# Mutating an antibody Fv against a DUF1617 family protein

The surface this antibody covers is mostly helical, with a small stretch of loop, and it mixes hydrophobic side chains with polar and charged ones. It belongs to our target, a DUF1617 family protein, of which the sequence here may be a single domain.

Target: MTKTIELQNADLVPTGNFLAGLKLKGKASRGRTKLIKLLEAKNKEYNEDREEIRDPYFLHDDKGNRVTKDNNYVLKDETKGSDLNKELADLAKEKAVIEFTEYSEKLQALYEALANYDYELSNTDALVYDLLMDELENDFEKEGK

Starting Fv: VH: DVQLQESGPSLVKPSQTLSLTCSVTGDSMRAWYLSWIRKFPGNRLEYMGYVFLSGSTYYNPSLKSRISITRDTSKNQYYLDLNSVTTEDTATYYCANLYRGYWGQGTLVTVSA VL: DIVLTQSPATLSVTPGNSVSLSCRASQSVLTALHWYQQKSHESPRLLIKYAKFRMSGIPSRFSGSGSGTDFTLSINSVETEDFGMYFCQQDFSEPVTFGGGTKLEIK

Predicted structure:
Amino acid sequence: MTKTIELQNADLVPTGNFLAGLKLKGKASRGRTKLIKLLEAKNKEYNEDREEIRDPYFLHDDKGNRVTKDNNYVLKDETKGSDLNKELADLAKEKAVIEFTEYSEKLQALYEALANYDYELSNTDALVYDLLMDELENDFEKEGK
Amino acid sequence: DVQLQESGPSLVKPSQTLSLTCSVTGDSMRAWYLSWIRKFPGNRLEYMGYVFLSGSTYYNPSLKSRISITRDTSKNQYYLDLNSVTTEDTATYYCANLYRGYWGQGTLVTVSA
Amino acid sequence: DIVLTQSPATLSVTPGNSVSLSCRASQSVLTALHWYQQKSHESPRLLIKYAKFRMSGIPSRFSGSGSGTDFTLSINSVETEDFGMYFCQQDFSEPVTFGGGTKLEIK
């Protein structure tokens, strides 16, 4: 059975930072490390997708380099700025699917450590905790594999 | 409690490599998104890039051909190397975890002949 | 890159009065807009994260609002310790960018 975590692209970096700050031991700590590496890979894909969307909107010189003014890229057509913003916002909301079947035992240990986590979470960490726990509960608390 | 401290030379000659170290201390600290930021004279802040705990990096495209950010996990230290500096690289350099809002005190680096 | 434009560049205020500082983004950053204070010879201090969430230890006279492109940092009843530079920062889209700052001066 394939086991996955689905996160919006915009949540990849916050989730990585949340995980890195946790106080964990043993298998749970190894699970956290594996999940961070999976998140990093998805974040690289997200960055590449953003650039594929952005590049056609920017003005380029004769050598193919993006034109800059005051350290900012220049749009070919300033009236298209809102279209670009919408495409980037839509991409940020798309779900990245993080498959972790190979690491299921480690992520189960991580899930159990998070479920019993004894330290207070900041407001921003609590939001990420809820997102991540909802996904892990789907994989580990529901009838199935 | 987490503390970040930048160290390195305060004066670098043009065309040389600027090399800085960020030392991180604290019982609960995991240095996962350790970023380098610089502040130019005139108060302009520029994000330079980050490194994850695993060593994966992102570099600001404006610096990509000149910048290297690395980590030594056994020392809990992070390194910034900026190649081929000019006087325009004169700035105060910070290491930071931007997610947590932790910043080092900063170190002024002057590039001068 | 997303440009963050802060206004005004300088505010002069008598302690006890209230002020509002503006940050406008060149494109939507949703709520991924954060506010910093930097006093002379100090490192930046994170005040507000995600437009409106005050960090632990930050006085309640600081508050933030906005989403999308228009953001405001409010300081009710400014105290003499509040003077310094204020920056906004976004991390919605890489590279992370900062605003040019607003200098708050005490009369």
């Amino acid at each position: 059975m394939t086991k996955t975590i689905e996160l919006q692209n915009a949540d990849l970096v916050p989730t990585g930072n949340f995980l890195a700050g946790l106080k964990l031991k043993g298998k749970a700590s190894r699970g956290r490390t594996k999940l961070i590496k999976l998140l990093e890979a998805k974040n690289k894909e997200y960055n590449e997708d953003r650039e594929e969307i952005r590049d056609p909107y920017f003005l380029h010189d004769d050598k193919g380099n993006r034109v800059t003014k005051d350290n900012n890229y220049v749009l070919k057509d300033e009236t298209k700025g809102s279209d670009l913003n919408k495409e980037l916002a839509d991409l940020a909301k798309e779900k990245a699917v993080i498959e972790f079947t190979e690491y299921s035992e480690k992520l189960q240990a991580l899930y159990e450590a998070l479920a019993n986590y004894d330290y207070e979470l900041s407001n921003t960490d609590a939001l990420v905790y809820d997102l991540l726990m909802d996904e892990l509960e789907n994989d580990f608390e529901k009838e199935g594999k | 409690d987490v503390q970040l401290q930048e160290s390195g030379p305060s004066l670098v000659k043009p065309s040389q490599t600027l090399s800085l170290t960020c030392s991180v201390t604290g019982d609960s600290m995991r240095a996962w998104y350790l970023s380098w930021i610089r502040k130019f004279p005139g108060n302009r802040l520029e994000y330079m890039g980050y490194v994850f705990l695993s060593g994966s990096t992102y570099y600001n495209p404006s610096l990509k051909s000149r910048i290297s950010i690395t980590r030594d996990t056994s020392k809990n230290q992070y390194y910034l190397d900026l190649n081929s500096v000019t006087t325009e690289d004169t700035a105060t350099y910070y290491c930071a975890n931007l997610y947590r809002g932790y910043w080092g005190q900063g170190t002024l680096v002057t590039v001068s002949a | 890159d997303i440009v963050l434009t802060q206004s005004p560049a300088t505010l002069s205020v008598t302690p006890g009065n209230s002020v509002s500082l503006s940050c406008r983004a060149s494109q939507s950053v949703l709520t991924a807009l954060h506010w910093y204070q930097q006093k002379s010879h100090e490192s930046p201090r994170l005040l507000i994260k995600y437009a409106k969430f005050r960090m632990s230890g930050i006085p309640s006279r600081f508050s933030g609002s906005g989403s999308g492109t228009d953001f405001t940092l409010s300081i009710n009843s400014v105290e003499t310790e509040d003077f310094g530079m204020y920056f906004c920062q976004q991390d919605f889209s890489e590279p992370v960018t900062f605003g040019g700052g607003t200098k708050l001066e005490i009369k």

Every structure and every verdict on binding below comes from computation, not measurement. Binder residues are marked HC (heavy chain) or LC (light chain), and unmarked residues belong to the target. Numbering runs sequentially along each chain and follows no antibody scheme. Each design makes one mutation in the template, meaning the best design so far.

1. Is HC Tyr99 to Asn predicted to enhance affinity, reduce it or leave it alone? Reduce it. In CDR-H3, the tyrosine lies against Pro14 and Asn17 and hydrogen bonds to Asp125. Asparagine is shorter and has no ring, and it yields no reliable model of the complex, so its contacts are unknown.

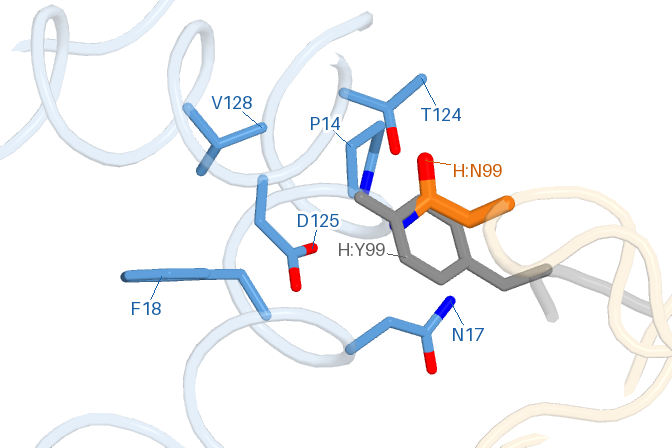
HC Tyr99 to Asn near Pro14, Asn17 and Asp125, with the old side chain gray, the new one orange and target residues blue. Throughout, dashed lines are the polar contacts of just the one model drawn; the text goes by what most predictions agree on, which may be fewer bonds.

2. True or false: LC Pro95 to Leu costs predicted binding. False; it gains, and this design becomes the template. Neither residue keeps contact with the target, so the effect is probably indirect, perhaps a relaxing of CDR-L3. LC Phe92 gains a backbone hydrogen bond to Arg50, and LC Glu94 moves against Asn47, giving up its salt bridge with Arg50 and backbone hydrogen bond to Arg54. HC Arg100 loses its hydrogen bond to the Asn17 backbone.

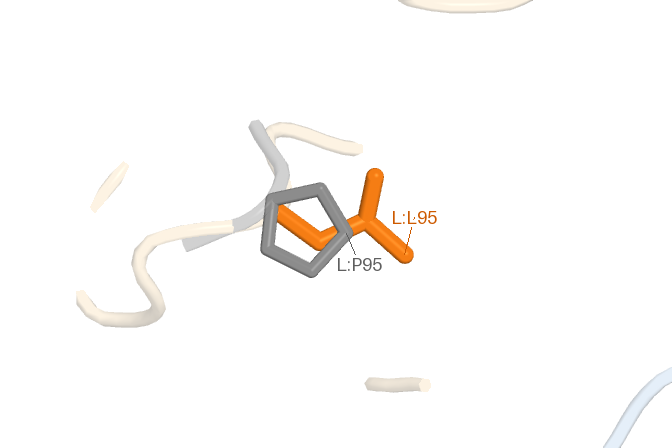
LC Pro95 to Leu, with no target residue near enough to draw.

3. Suppose HC Tyr99 becomes Phe. What happens to binding? It is predicted to weaken. The ring still meets Pro14 and Asn17, but without a hydroxyl it cannot hydrogen bond to Asp125. Small shifts in light chain contacts around Asn85 and Arg50 apparently do not make up for that.

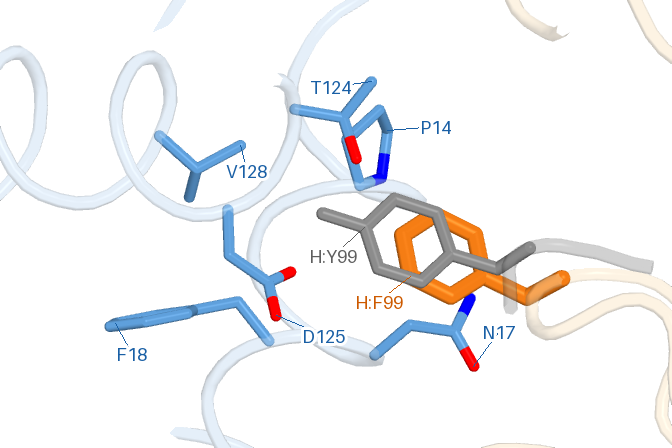
HC Tyr99 to Phe beside Pro14, Asn17 and Asp125.

4. Would HC Leu53 to Glu hold the target more firmly? No, about as firmly as before in the model, so the template stays. Both side chains only graze Ile36, suggesting that little is asked of this CDR-H2 position. HC Arg100 recovers its bond to the Asn17 backbone, with no evident benefit.

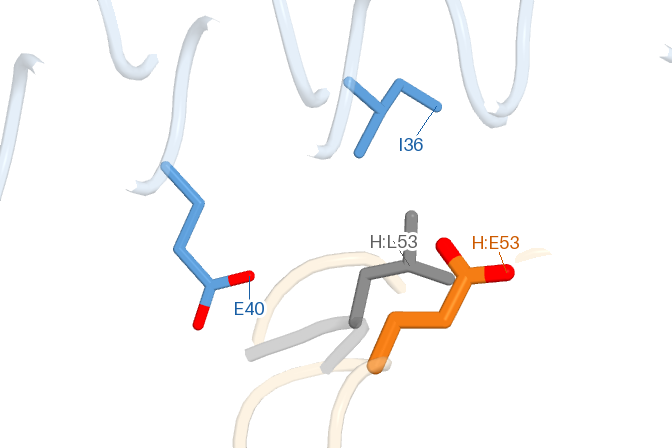
HC Leu53 to Glu near Ile36 and Glu40.

5. Where does HC Trp32 to Tyr land relative to the template? Above it in predicted binding, so we carry it forward. This CDR-H1 tryptophan touched Asn17 and Ala20 at the start, but here neither ring has a lasting contact. HC Arg100 regains its Asn17 bond, while LC Phe92 leaves Ala92. That same bond returned without benefit in design 4, so the contacts do not really explain the gain.

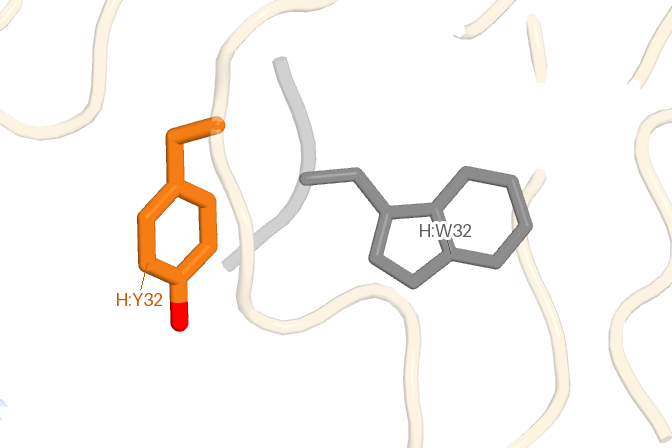
HC Trp32 to Tyr, with no target residue within drawing range.

6. What affinity change is expected from HC Tyr50 to His? None to speak of, and we keep the tyrosine. It only brushes Asn43 and Asn47 from CDR-H2, and the smaller histidine makes no persistent contact. There seems to be little to lose here.

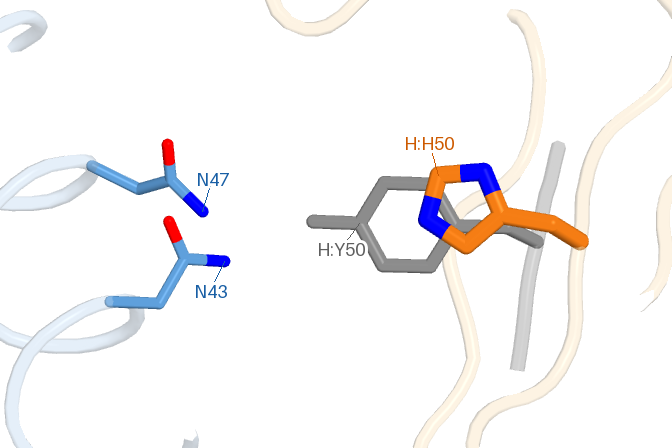
HC Tyr50 to His near Asn43 and Asn47.

7. Does HC Tyr33 to Asp count as enhancing, reducing or neutral? Enhancing, by prediction, and it joins the template. A CDR-H1 ring resting on Val13 and Asn17 gives way to a short carboxylate that hydrogen bonds to Asn17, a natural pairing with an amide. HC Tyr32 now reaches Val13, possibly because there is more room. Farther off, LC Lys49 meets Thr124 and LC Arg54 gains a backbone hydrogen bond to Asn123.

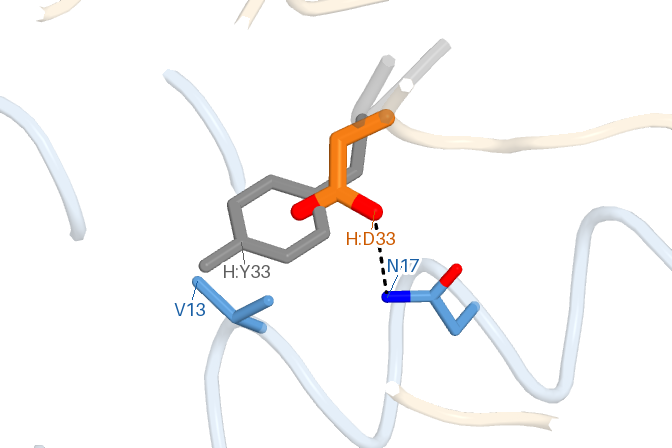
HC Tyr33 to Asp beside Val13 and Asn17.

8. True or false: LC Phe53 to Trp gives up some binding. False; predicted binding is retained, and the template is unchanged. Either ring leans on Leu127 from CDR-L2. Phenylalanine presumably covers this hydrophobic spot well enough already.

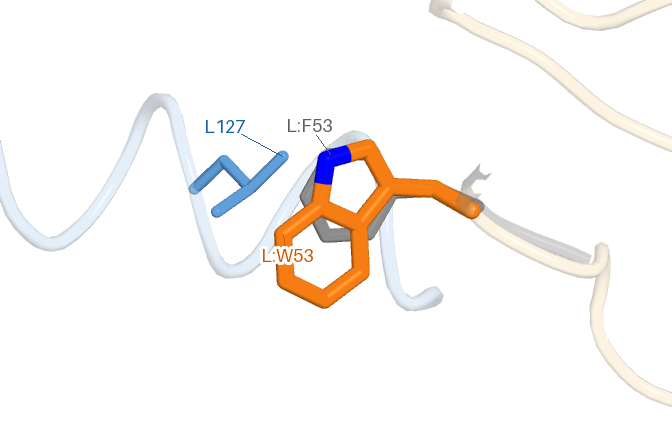
LC Phe53 to Trp next to Leu127.

9. What if HC Tyr32 is replaced by Asn? Modelled binding falls sharply. In the current template the tyrosine nestles among Val13, Gly16, Asn17 and Ile36, whereas asparagine just skims Asn17 and Ala20. LC Leu30 also loses touch with Lys93. A small amide probably cannot cover this largely nonpolar patch.

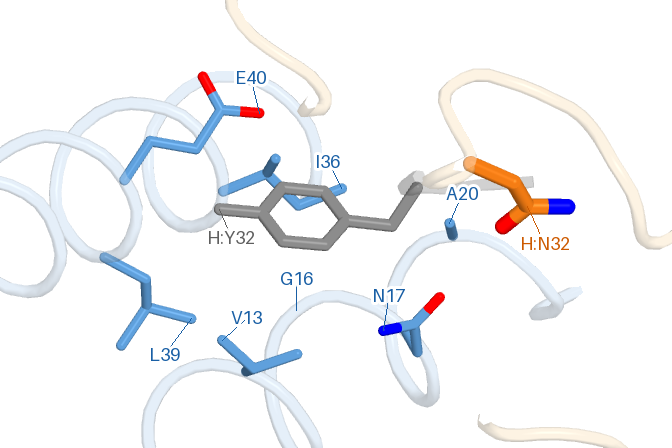
HC Tyr32 to Asn among Val13, Gly16, Asn17, Ala20 and Ile36.

10. Would HC Tyr99 to Phe tighten the grip of the present template? No, the predicted grip is much looser. The tyrosine now also reaches Val128, and phenylalanine loses both that contact and the Asp125 hydrogen bond. HC Tyr32 leaves Val13, and the hydrogen bonds from HC Asn97 to Asn17 and LC Arg54 to Asn123 disappear. The penalty exceeds that in design 3, perhaps because more contacts now depend on this anchor.

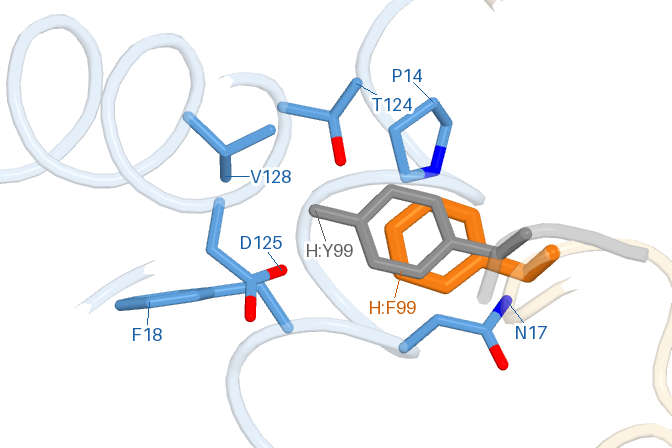
HC Tyr99 to Phe among Pro14, Asn17, Asp125 and Val128.

11. How does HC Arg100 to Lys compare with the template? Its predicted binding is lower. Lysine preserves the salt bridge from CDR-H3 to Asp125 but drops the hydrogen bond to the Asn17 backbone. Arginine's broad guanidinium can serve both partners at once, which likely gives it the edge.

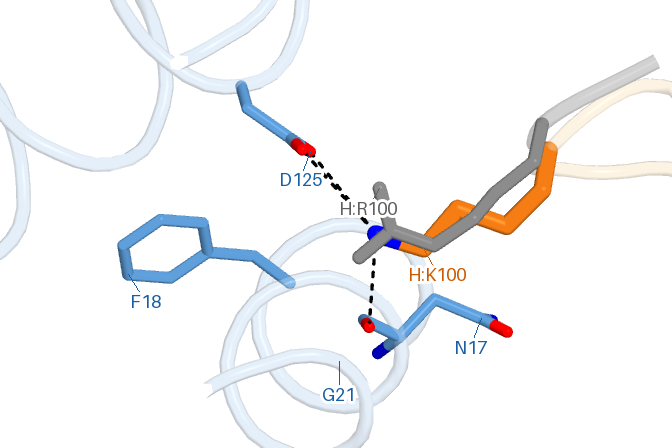
HC Arg100 to Lys near Asn17 and Asp125.

12. Which way should affinity move with HC Phe52 to Ile? A decrease is predicted. The CDR-H2 ring spans Val13 and Glu40, while isoleucine reaches only Glu40, and LC Gln27 no longer rests against Asn85. Being hydrophobic seems insufficient without the ring's reach.

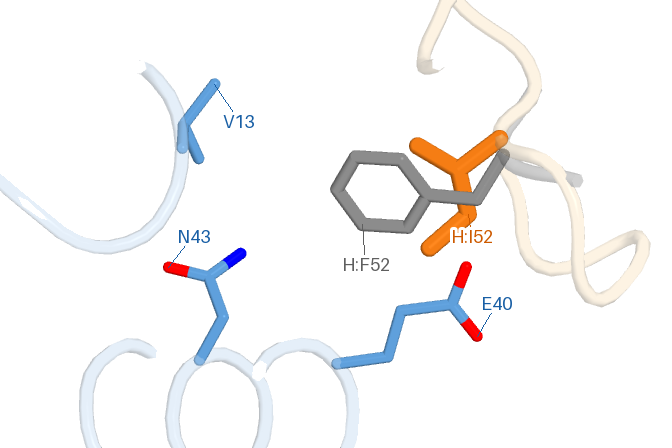
HC Phe52 to Ile near Val13 and Glu40.

13. Is LC Phe92 to Leu enhancing, reducing or neutral? Strongly reducing, in the prediction. Phenylalanine sits against Leu88 and Ala89 and makes a backbone hydrogen bond to Arg50. Leucine trades all of that for a contact with Ala92, and the bond from LC Arg54 to Asn123 goes too. Losing a backbone bond suggests that the ring helps position CDR-L3.

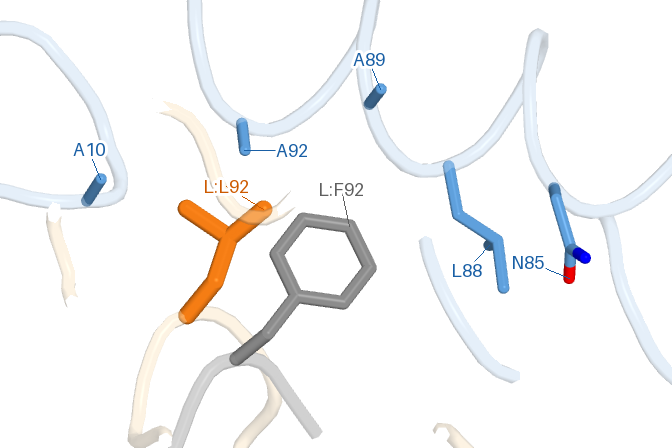
LC Phe92 to Leu near Leu88, Ala89 and Ala92.

14. True or false: HC Tyr99 to His sacrifices binding. True, and the predicted loss is large. As with asparagine, the complex cannot be placed with confidence. Histidine offers a ring and polar atoms, but it may be too short to lie against Pro14, Asn17 and Val128 while reaching Asp125.

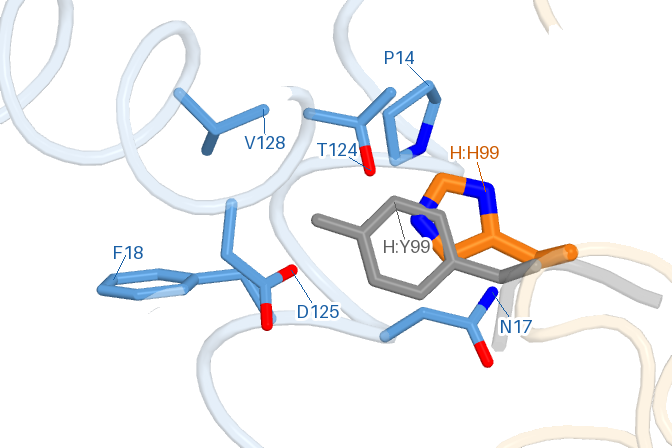
HC Tyr99 to His with Pro14, Asn17, Asp125 and Val128.

15. Suppose we change LC Tyr50 to Asp. How does binding respond? It is expected to weaken. The CDR-L2 tyrosine rests on Thr124, and aspartate keeps no contact at all. The swap that helped at HC position 33 apparently finds no hydrogen bond partner here to repay the missing ring.

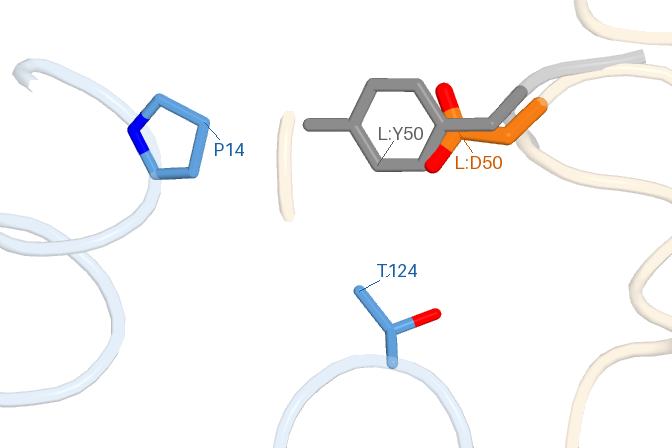
LC Tyr50 to Asp near Pro14 and Thr124.

16. Would HC Phe52 to Gly make for a firmer hold? No, the modelled hold is less firm. Glycine loses Val13 and scarcely reaches Glu40. Its neighbors adjust: HC Leu53 settles against Ile36, and both it and HC Ser54 gain backbone hydrogen bonds to Glu40. As with isoleucine, the ring's coverage seems hard to replace.

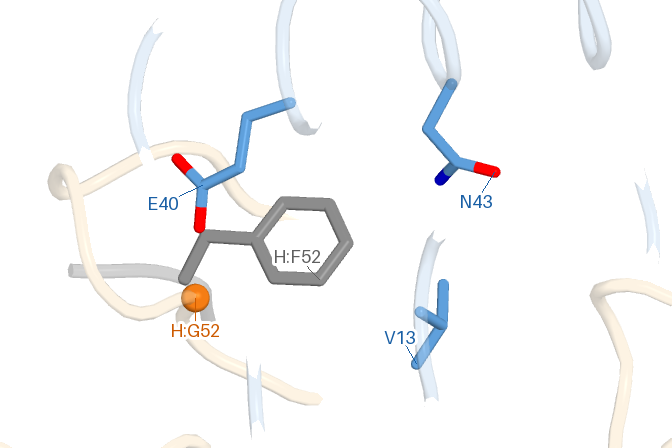
HC Phe52 to Gly near Val13 and Glu40.

17. Where does LC Glu94 to Tyr fall against the template? Far below it in predicted binding. Tyrosine lies against Asn47 and Arg50 but lacks glutamate's hydrogen bond to Asn47. Meanwhile HC Tyr32 loses Val13, Gly16 and Asn17, hinting that extra bulk in CDR-L3 shifts the whole Fv.

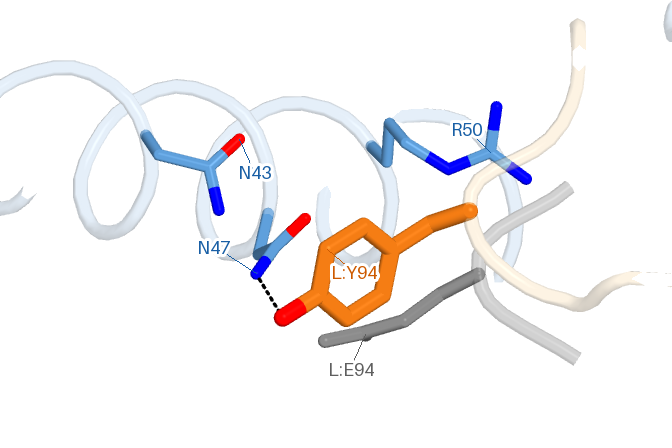
LC Glu94 to Tyr beside Asn43, Asn47 and Arg50.

The best overall is design 7, which combines LC Pro95 to Leu, HC Trp32 to Tyr and HC Tyr33 to Asp. Its interface is modelled with confidence, and its predicted binding is far better than that of the starting Fv.

Final Fv: VH: DVQLQESGPSLVKPSQTLSLTCSVTGDSMRAYDLSWIRKFPGNRLEYMGYVFLSGSTYYNPSLKSRISITRDTSKNQYYLDLNSVTTEDTATYYCANLYRGYWGQGTLVTVSA VL: DIVLTQSPATLSVTPGNSVSLSCRASQSVLTALHWYQQKSHESPRLLIKYAKFRMSGIPSRFSGSGSGTDFTLSINSVETEDFGMYFCQQDFSELVTFGGGTKLEIK

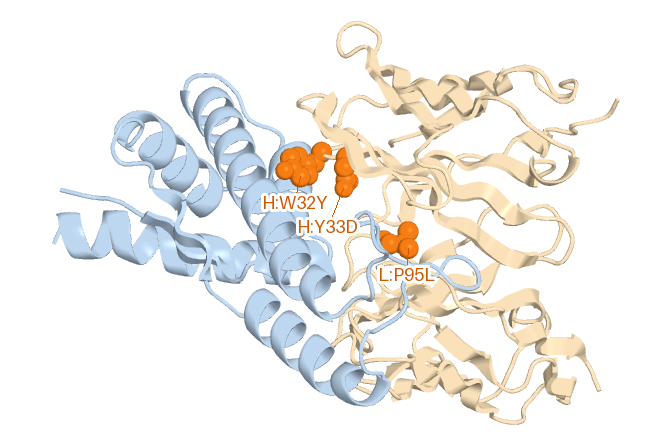
The final complex, with the target pale blue, the binder pale orange and side chains that differ from the start as orange spheres.

So what does this target want? Around Asn17 and Asp125, the predictions favor HC Tyr99 with both ring and hydroxyl, HC Arg100 with its two partners, and a short hydrogen bond acceptor in HC Asp33. They favor aromatic cover from HC Tyr32 over Val13 and Ile36, HC Phe52 between Val13 and Glu40, LC Phe92 on Leu88 and Ala89, and LC Tyr50 on Thr124. In CDR-L3, they prefer LC Glu94 bonded to Asn47, with leucine beside it at LC position 95.

HC positions 50 and 53 and LC position 53 each tolerate the one mutation tried. The predictions argue against shrinking the rings at HC positions 32, 52 and 99 or LC positions 50 and 92, and against putting tyrosine at LC position 94. They also warn against trusting conservative swaps, such as Tyr to Phe or Arg to Lys, where a hydrogen bond to the target is at stake.